# Designing a minibinder against a bacterial AAA family ATPase

Target, a bacterial AAA family ATPase: MKILITGAAGSGTSTLANAIAEATQTHALETDDYFWRPTNPPYQVKFEPEERCARLLKDLRARPETVVAGAVMEWGEALEHAFDLVVFLYVPTPIRLARLKLREEHRFGKADTEFLEWAAQYDAGTAEGRSLEKHRQWLQNLRCPVLYLEGDGTVEARLQSVLAARNAIIEGAGPK

Starting minibinder: LRASPERMREVMREVKKYEEELRRIYPEAKEVIVRLVYESPTEVLVAFINLDLGRTHIRAFPLN

All structures and binding changes here were computed from modelled interfaces, not measured.

## The binder's strands and helix

Step 1 made H57→Y in the binder's third strand, and computed binding went down. Neither the starting design nor the variant could be placed reliably on the target, so no contact explained the cost of the larger ring. The starting design remained the parent, the best design so far.

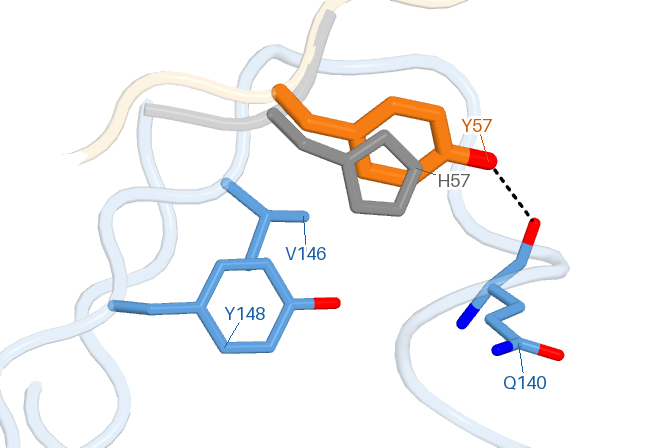
H57→Y is shown with the old side chain in gray, the new one in orange, and target Q140, V146 and Y148 in blue. In every panel, a dashed line is a polar contact in that particular model; the description keeps to bonds found in a majority of the models.

Step 2, R55→L in the same strand, scored below the parent. A positive side chain became a hydrophobic one, but the complex was too uncertain to show why that mattered.

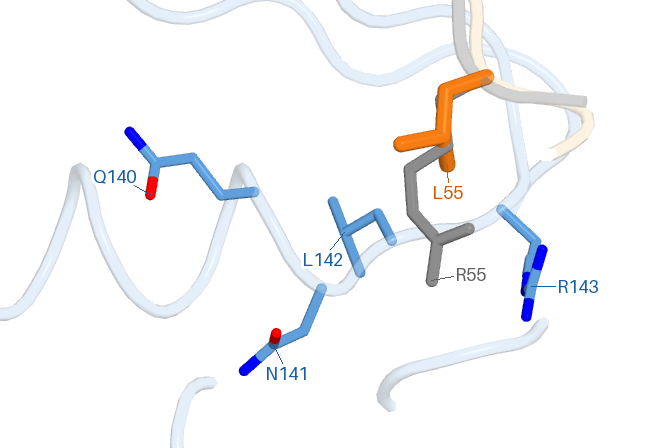
R55→L is shown with target Q140, N141, L142 and R143.

In step 3, Y38→I in the first strand came out behind in the prediction. Isoleucine generally suits a strand, yet the binder's position stayed unresolved, and tyrosine was kept.

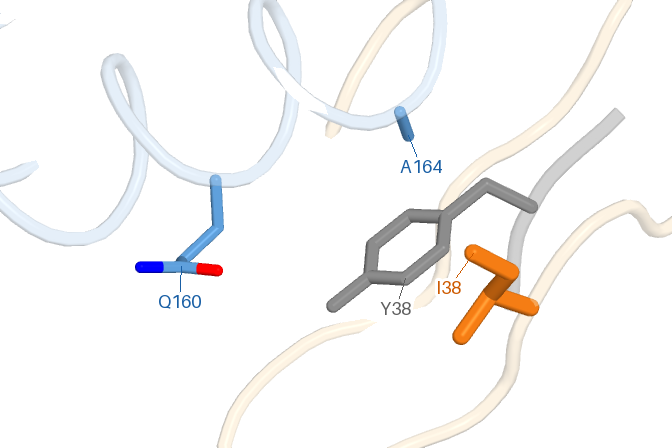
Y38→I is shown with target Q160 and A164.

Step 4 combined G54→E/R59→V in the third strand, and the pair was expected to hurt binding. Both mutations made the binder more negative, but no dependable contacts were available and their effects could not be separated.

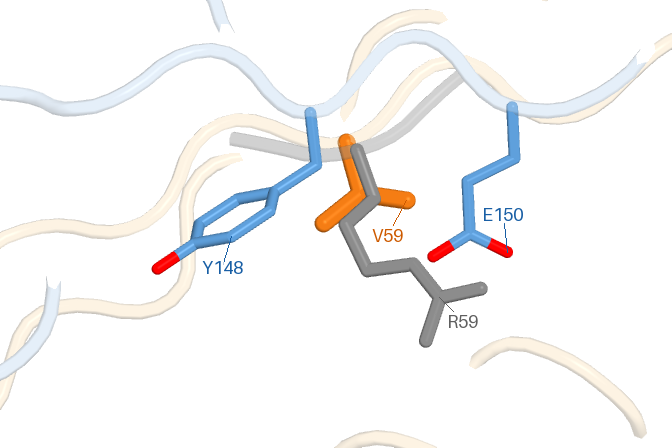
R59→V is shown with target Y148 and E150.

Step 5, Y18→M in the first helix, left computed binding about the same. The methionine formed no lasting contact with the target and was not carried forward.

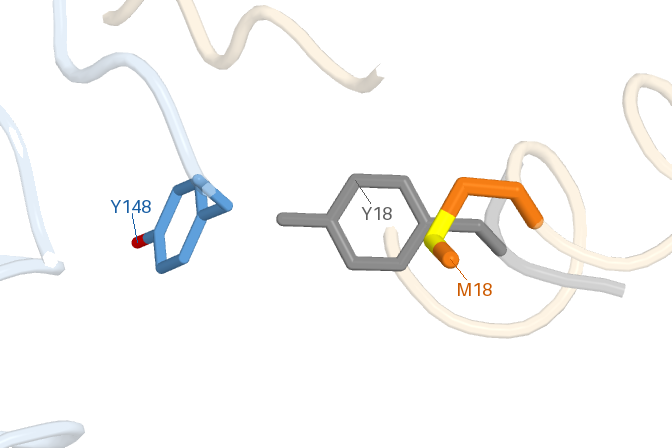
Y18→M is shown with target Y148.

Step 6 tried H57→N in the third strand and scored level with the parent. Asparagine may have mimicked the compact, polar histidine better than tyrosine had, although the docking remained uncertain. Histidine stayed.

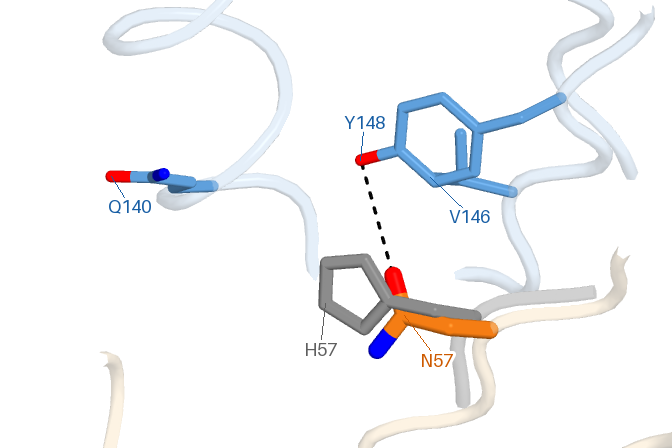
H57→N is shown with target Q140, V146 and Y148.

Step 7 paired Y18→F/R55→N, and predicted binding was weaker. The helix lost a hydroxyl group and the third strand lost a charge, with no trustworthy structure to implicate either.

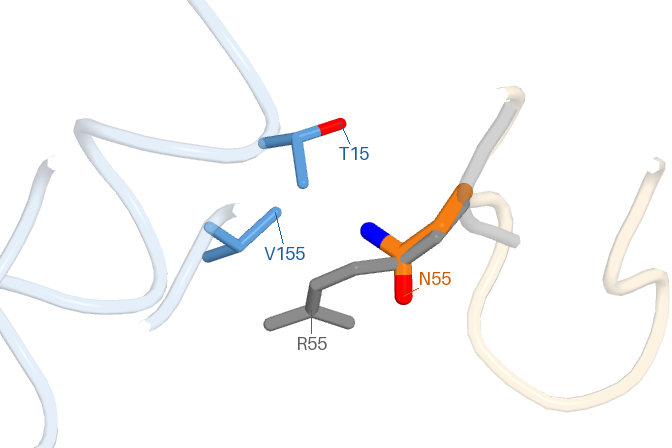
R55→N is shown with target T15 and V155, with the parent overlaid on the variant's pose.

In step 8, E43→N in the second strand made computed binding go up. The binder could now be placed on the target, but N43 had no consistent partner there, so direct contacts did not explain the gain. Removing a negative charge may have helped indirectly. This variant became the parent.

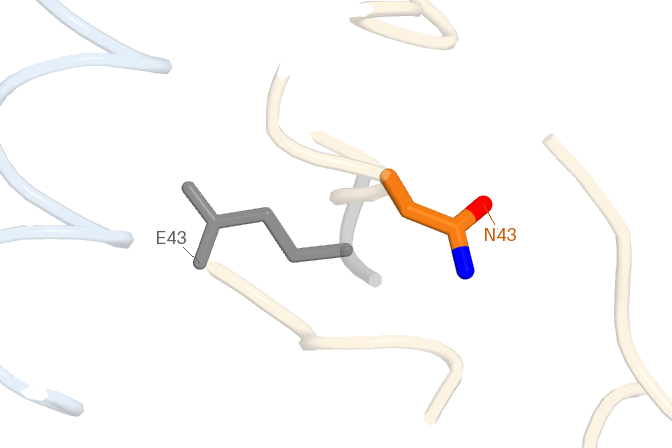
E43→N is shown with the earlier binder overlaid on the variant's pose.

Step 9, E39→D in the first strand, scored far above the parent. The glutamate had rested against target helix residues A164 and N167, with its charge close to that of target E171. Aspartate, one methylene shorter, kept the A164 contact, formed a hydrogen bond to N167 and no longer crowded E171. Binder T42 also gained a contact with target Q160. Trading repulsion for a hydrogen bond probably accounted for much of the gain, and D39 was carried forward.

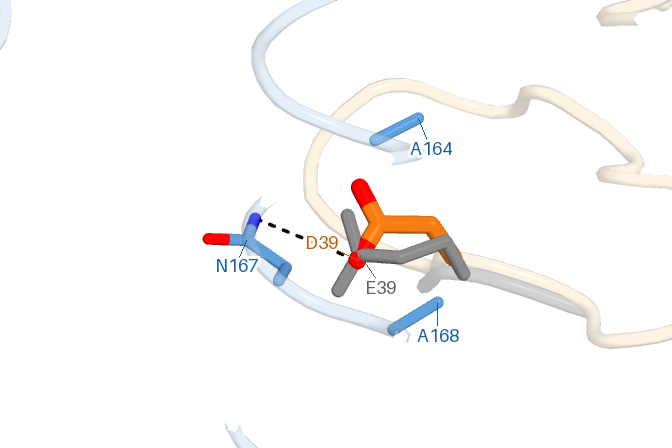
E39→D is shown with target A164, N167 and A168.

## The third strand and outlying positions

With I58→T in step 10, computed binding went down sharply. In the parent, this third-strand isoleucine lay against target P145, V146, L147 and A165, while its backbone hydrogen-bonded to V146 and Y148, pairing a binder strand with a target strand. With threonine, the binder had no reliable placement. Threonine is also β-branched, but it is smaller and polar, and probably suited this hydrophobic patch poorly.

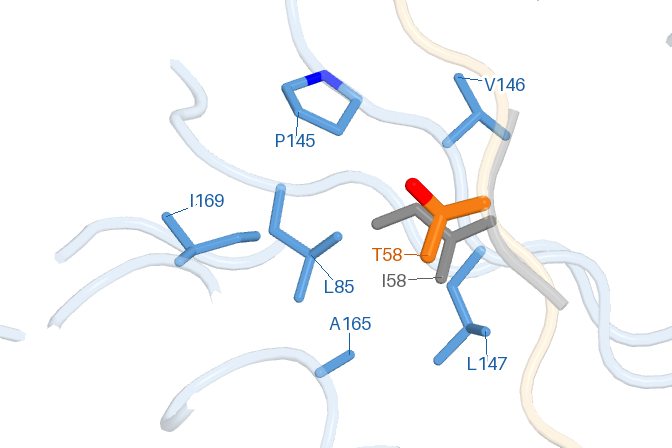
I58→T is overlaid on the parent's pose, with target L85, P145, V146, L147, A165 and I169.

Step 11, E28→K in a binder loop, made no appreciable difference to predicted binding. Neither side chain engaged the target consistently, which may be why a charge reversal was tolerated. The parent kept E28.

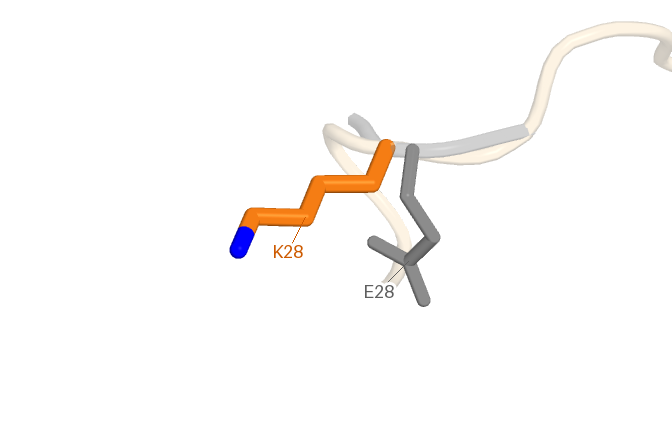
E28→K is shown with no target residue near enough to draw.

Step 12 introduced R55→M/I58→R in the third strand and came out far behind in the prediction. Binder R55 had only grazed target Q140, whereas I58 had covered the hydrophobic patch, and the variant no longer docked convincingly. A charge forced into that patch was the likelier cause, although neither mutation was tested alone.

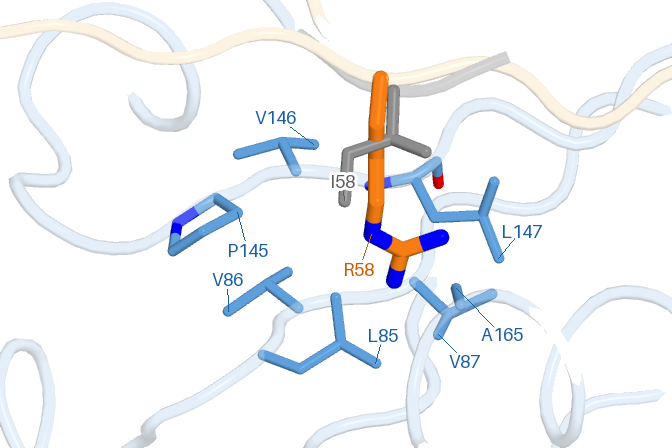
I58→R is overlaid on the parent's pose, with target residues including L85, P145, L147 and A165.

Step 13 made L51→N/R55→Y, in the second and third strands, and predicted binding was stronger. Position 51 had no stable target contact before or after. At position 55, the arginine's glancing contact gave way to a tyrosine lying along target N141, L142 and R143 and hydrogen-bonding to R143. Elsewhere, binder I25 met target Q140, binder Y26 hydrogen-bonded to the Q140 backbone, and the backbone of binder L53 bonded to target R143.

A broad ring with a polar tip plausibly suited this junction of helix and loop, but a contribution from N51 could not be excluded. Both mutations entered the parent.

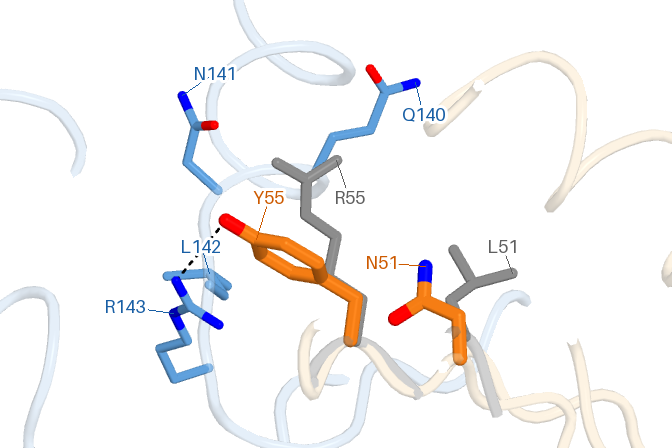
L51→N/R55→Y is shown with target Q140, N141, L142 and R143.

Step 14, I58→K, scored far below the parent. Isoleucine had maintained the strand pairing and its contacts with target P145, V146 and L147, whereas lysine left the complex ill-defined. Like the threonine and arginine variants, this suggested that the site needed a nonpolar side chain.

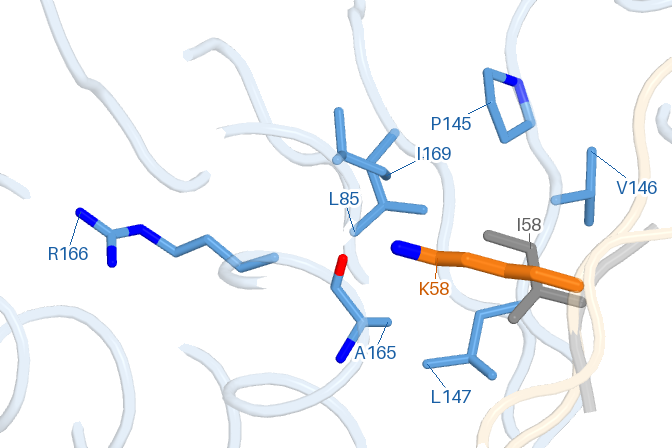
I58→K is overlaid on the parent's pose, with target residues including P145, L147, A165 and R166.

In step 15, H57→R was expected to hurt binding. The third-strand histidine had leaned on target Y148. Arginine kept that contact, added one with V146 and hydrogen-bonded to the target backbone at L139 and Q140. These additions did not explain the loss, though immobilizing and desolvating a long, charged side chain may have cost more than they returned. H57 was retained.

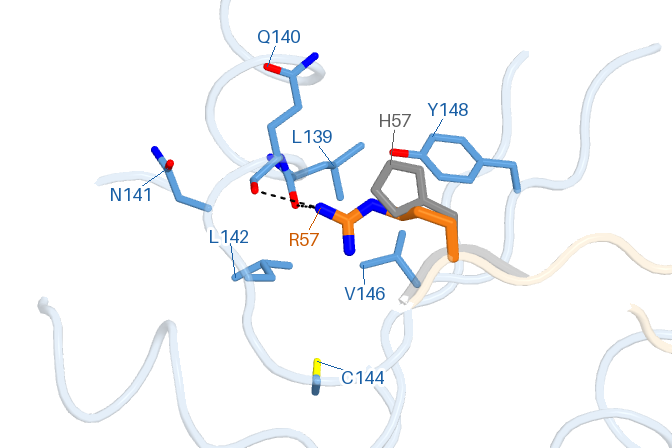
H57→R is shown with target residues including L139, Q140, V146 and Y148.

## Around the target's R143–P145 loop

Step 16 combined L53→K/T56→P, and computed binding went down steeply. Binder loop position 53 lost its backbone hydrogen bond to target R143. In the third strand, proline kept threonine's contact with target P145 and a backbone bond with V146. However, binder Y55 lost its N141 contact and its hydrogen bond to R143 while gaining a contact with C144, and binder Y26 no longer lay against target Q140. Proline's constrained backbone may have shifted the neighboring residues. The pair was discarded.

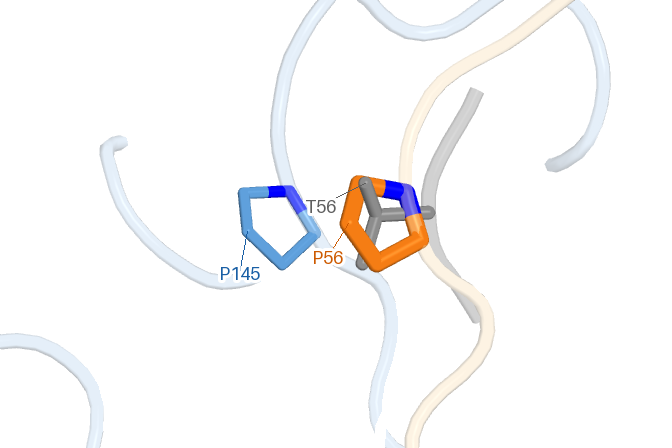
T56→P is shown with target P145.

Step 17 tested L53→K alone, and predicted binding was essentially unchanged. The hydrogen bond to target R143 survived, as was reasonable for a bond made by the backbone. This pointed to proline, alone or together with lysine, as the source of the loss in step 16. The parent kept L53.

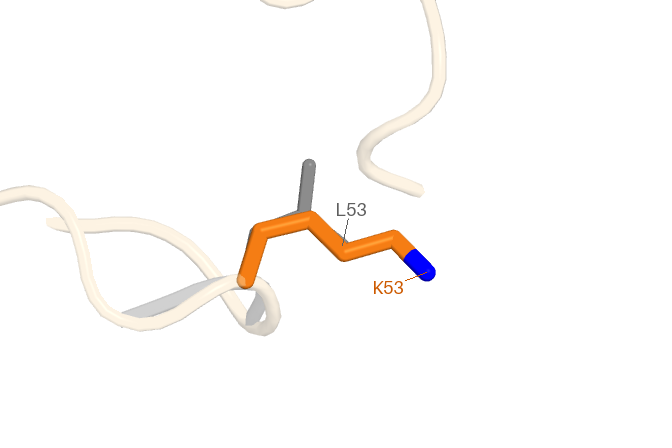
L53→K is shown with no target residue near enough to draw.

In step 18, D39→G/G54→A made predicted binding much weaker. Binder D39 had contacted target A164 and hydrogen-bonded to N167, while G54 had only brushed target R143. The variant could not be positioned with confidence. Glycine removed the aspartate's bonding group, and alanine may have strained the start of the third strand, so either could have been responsible.

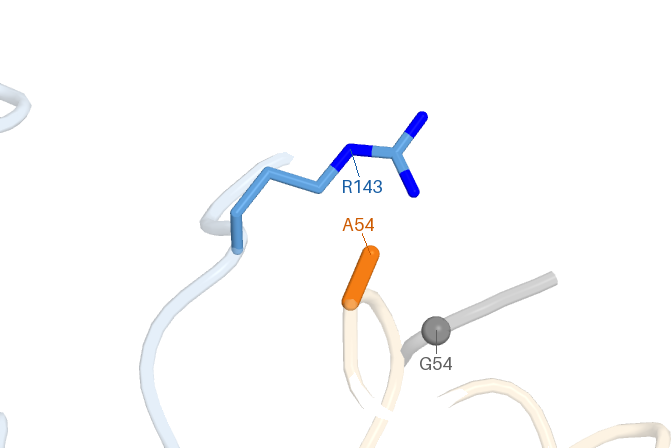
G54→A is overlaid on the parent's pose, with target R143.

Step 19, T56→W in the third strand, came out about even in the prediction. Tryptophan preserved the contact with target P145 and the backbone bond with V146, and reached G174 and P175 near the target's C terminus. Meanwhile, binder Y55 lost contact with target L142, perhaps offsetting any benefit. The mutation was not adopted.

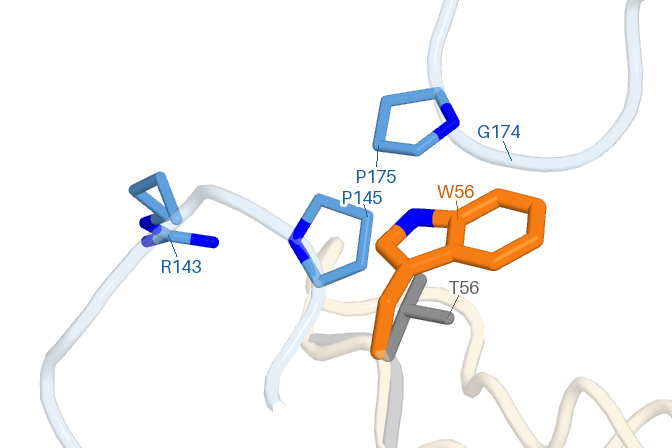
T56→W is shown with target R143, P145, G174 and P175.

## The whole interface

The best design carried E39→D/E43→N/L51→N/R55→Y. It scored far above the starting design, and its interface was predicted with confidence.

Final minibinder: LRASPERMREVMREVKKYEEELRRIYPEAKEVIVRLVYDSPTNVLVAFINNDLGYTHIRAFPLN

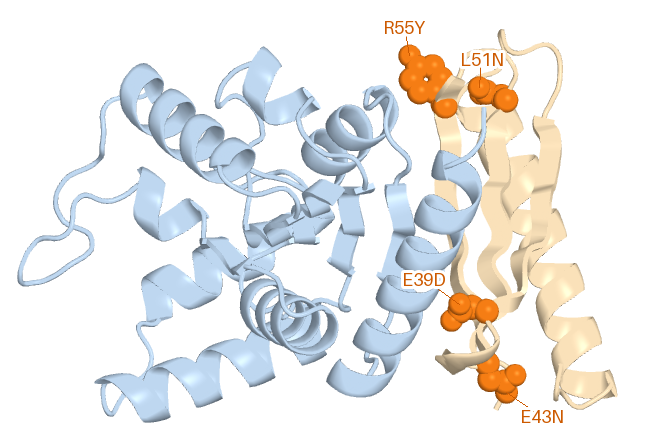
The final complex is shown with the target in pale blue, the binder in pale orange, and side chains that differ from the start as orange spheres.

The predictions favored a binder whose third strand paired with target V146 and Y148 through the backbones of positions 56 and 58. Position 58 appeared to need a hydrophobic side chain such as isoleucine, while position 56 accepted threonine or tryptophan. Alongside them, binder H57 and R59 lay against target Y148, and R59 formed a salt bridge with target E150.

On the target helix, the favored design placed a short aspartate at position 39 to bond with N167, while binder V37, V44, V46 and F48 covered the nonpolar surface of target A164, A165, A168 and I169. At the target's N141–R143 segment it used a tyrosine at position 55, introduced together with N51. Neutral asparagine was also preferred to glutamate at binder position 43, despite making no lasting contact.

The predictions argued against polar or charged residues at position 58, tyrosine or arginine at 57, a glutamate at 39 reaching toward target E171, and probably proline at 56. Extra contacts alone did not guarantee stronger predicted binding.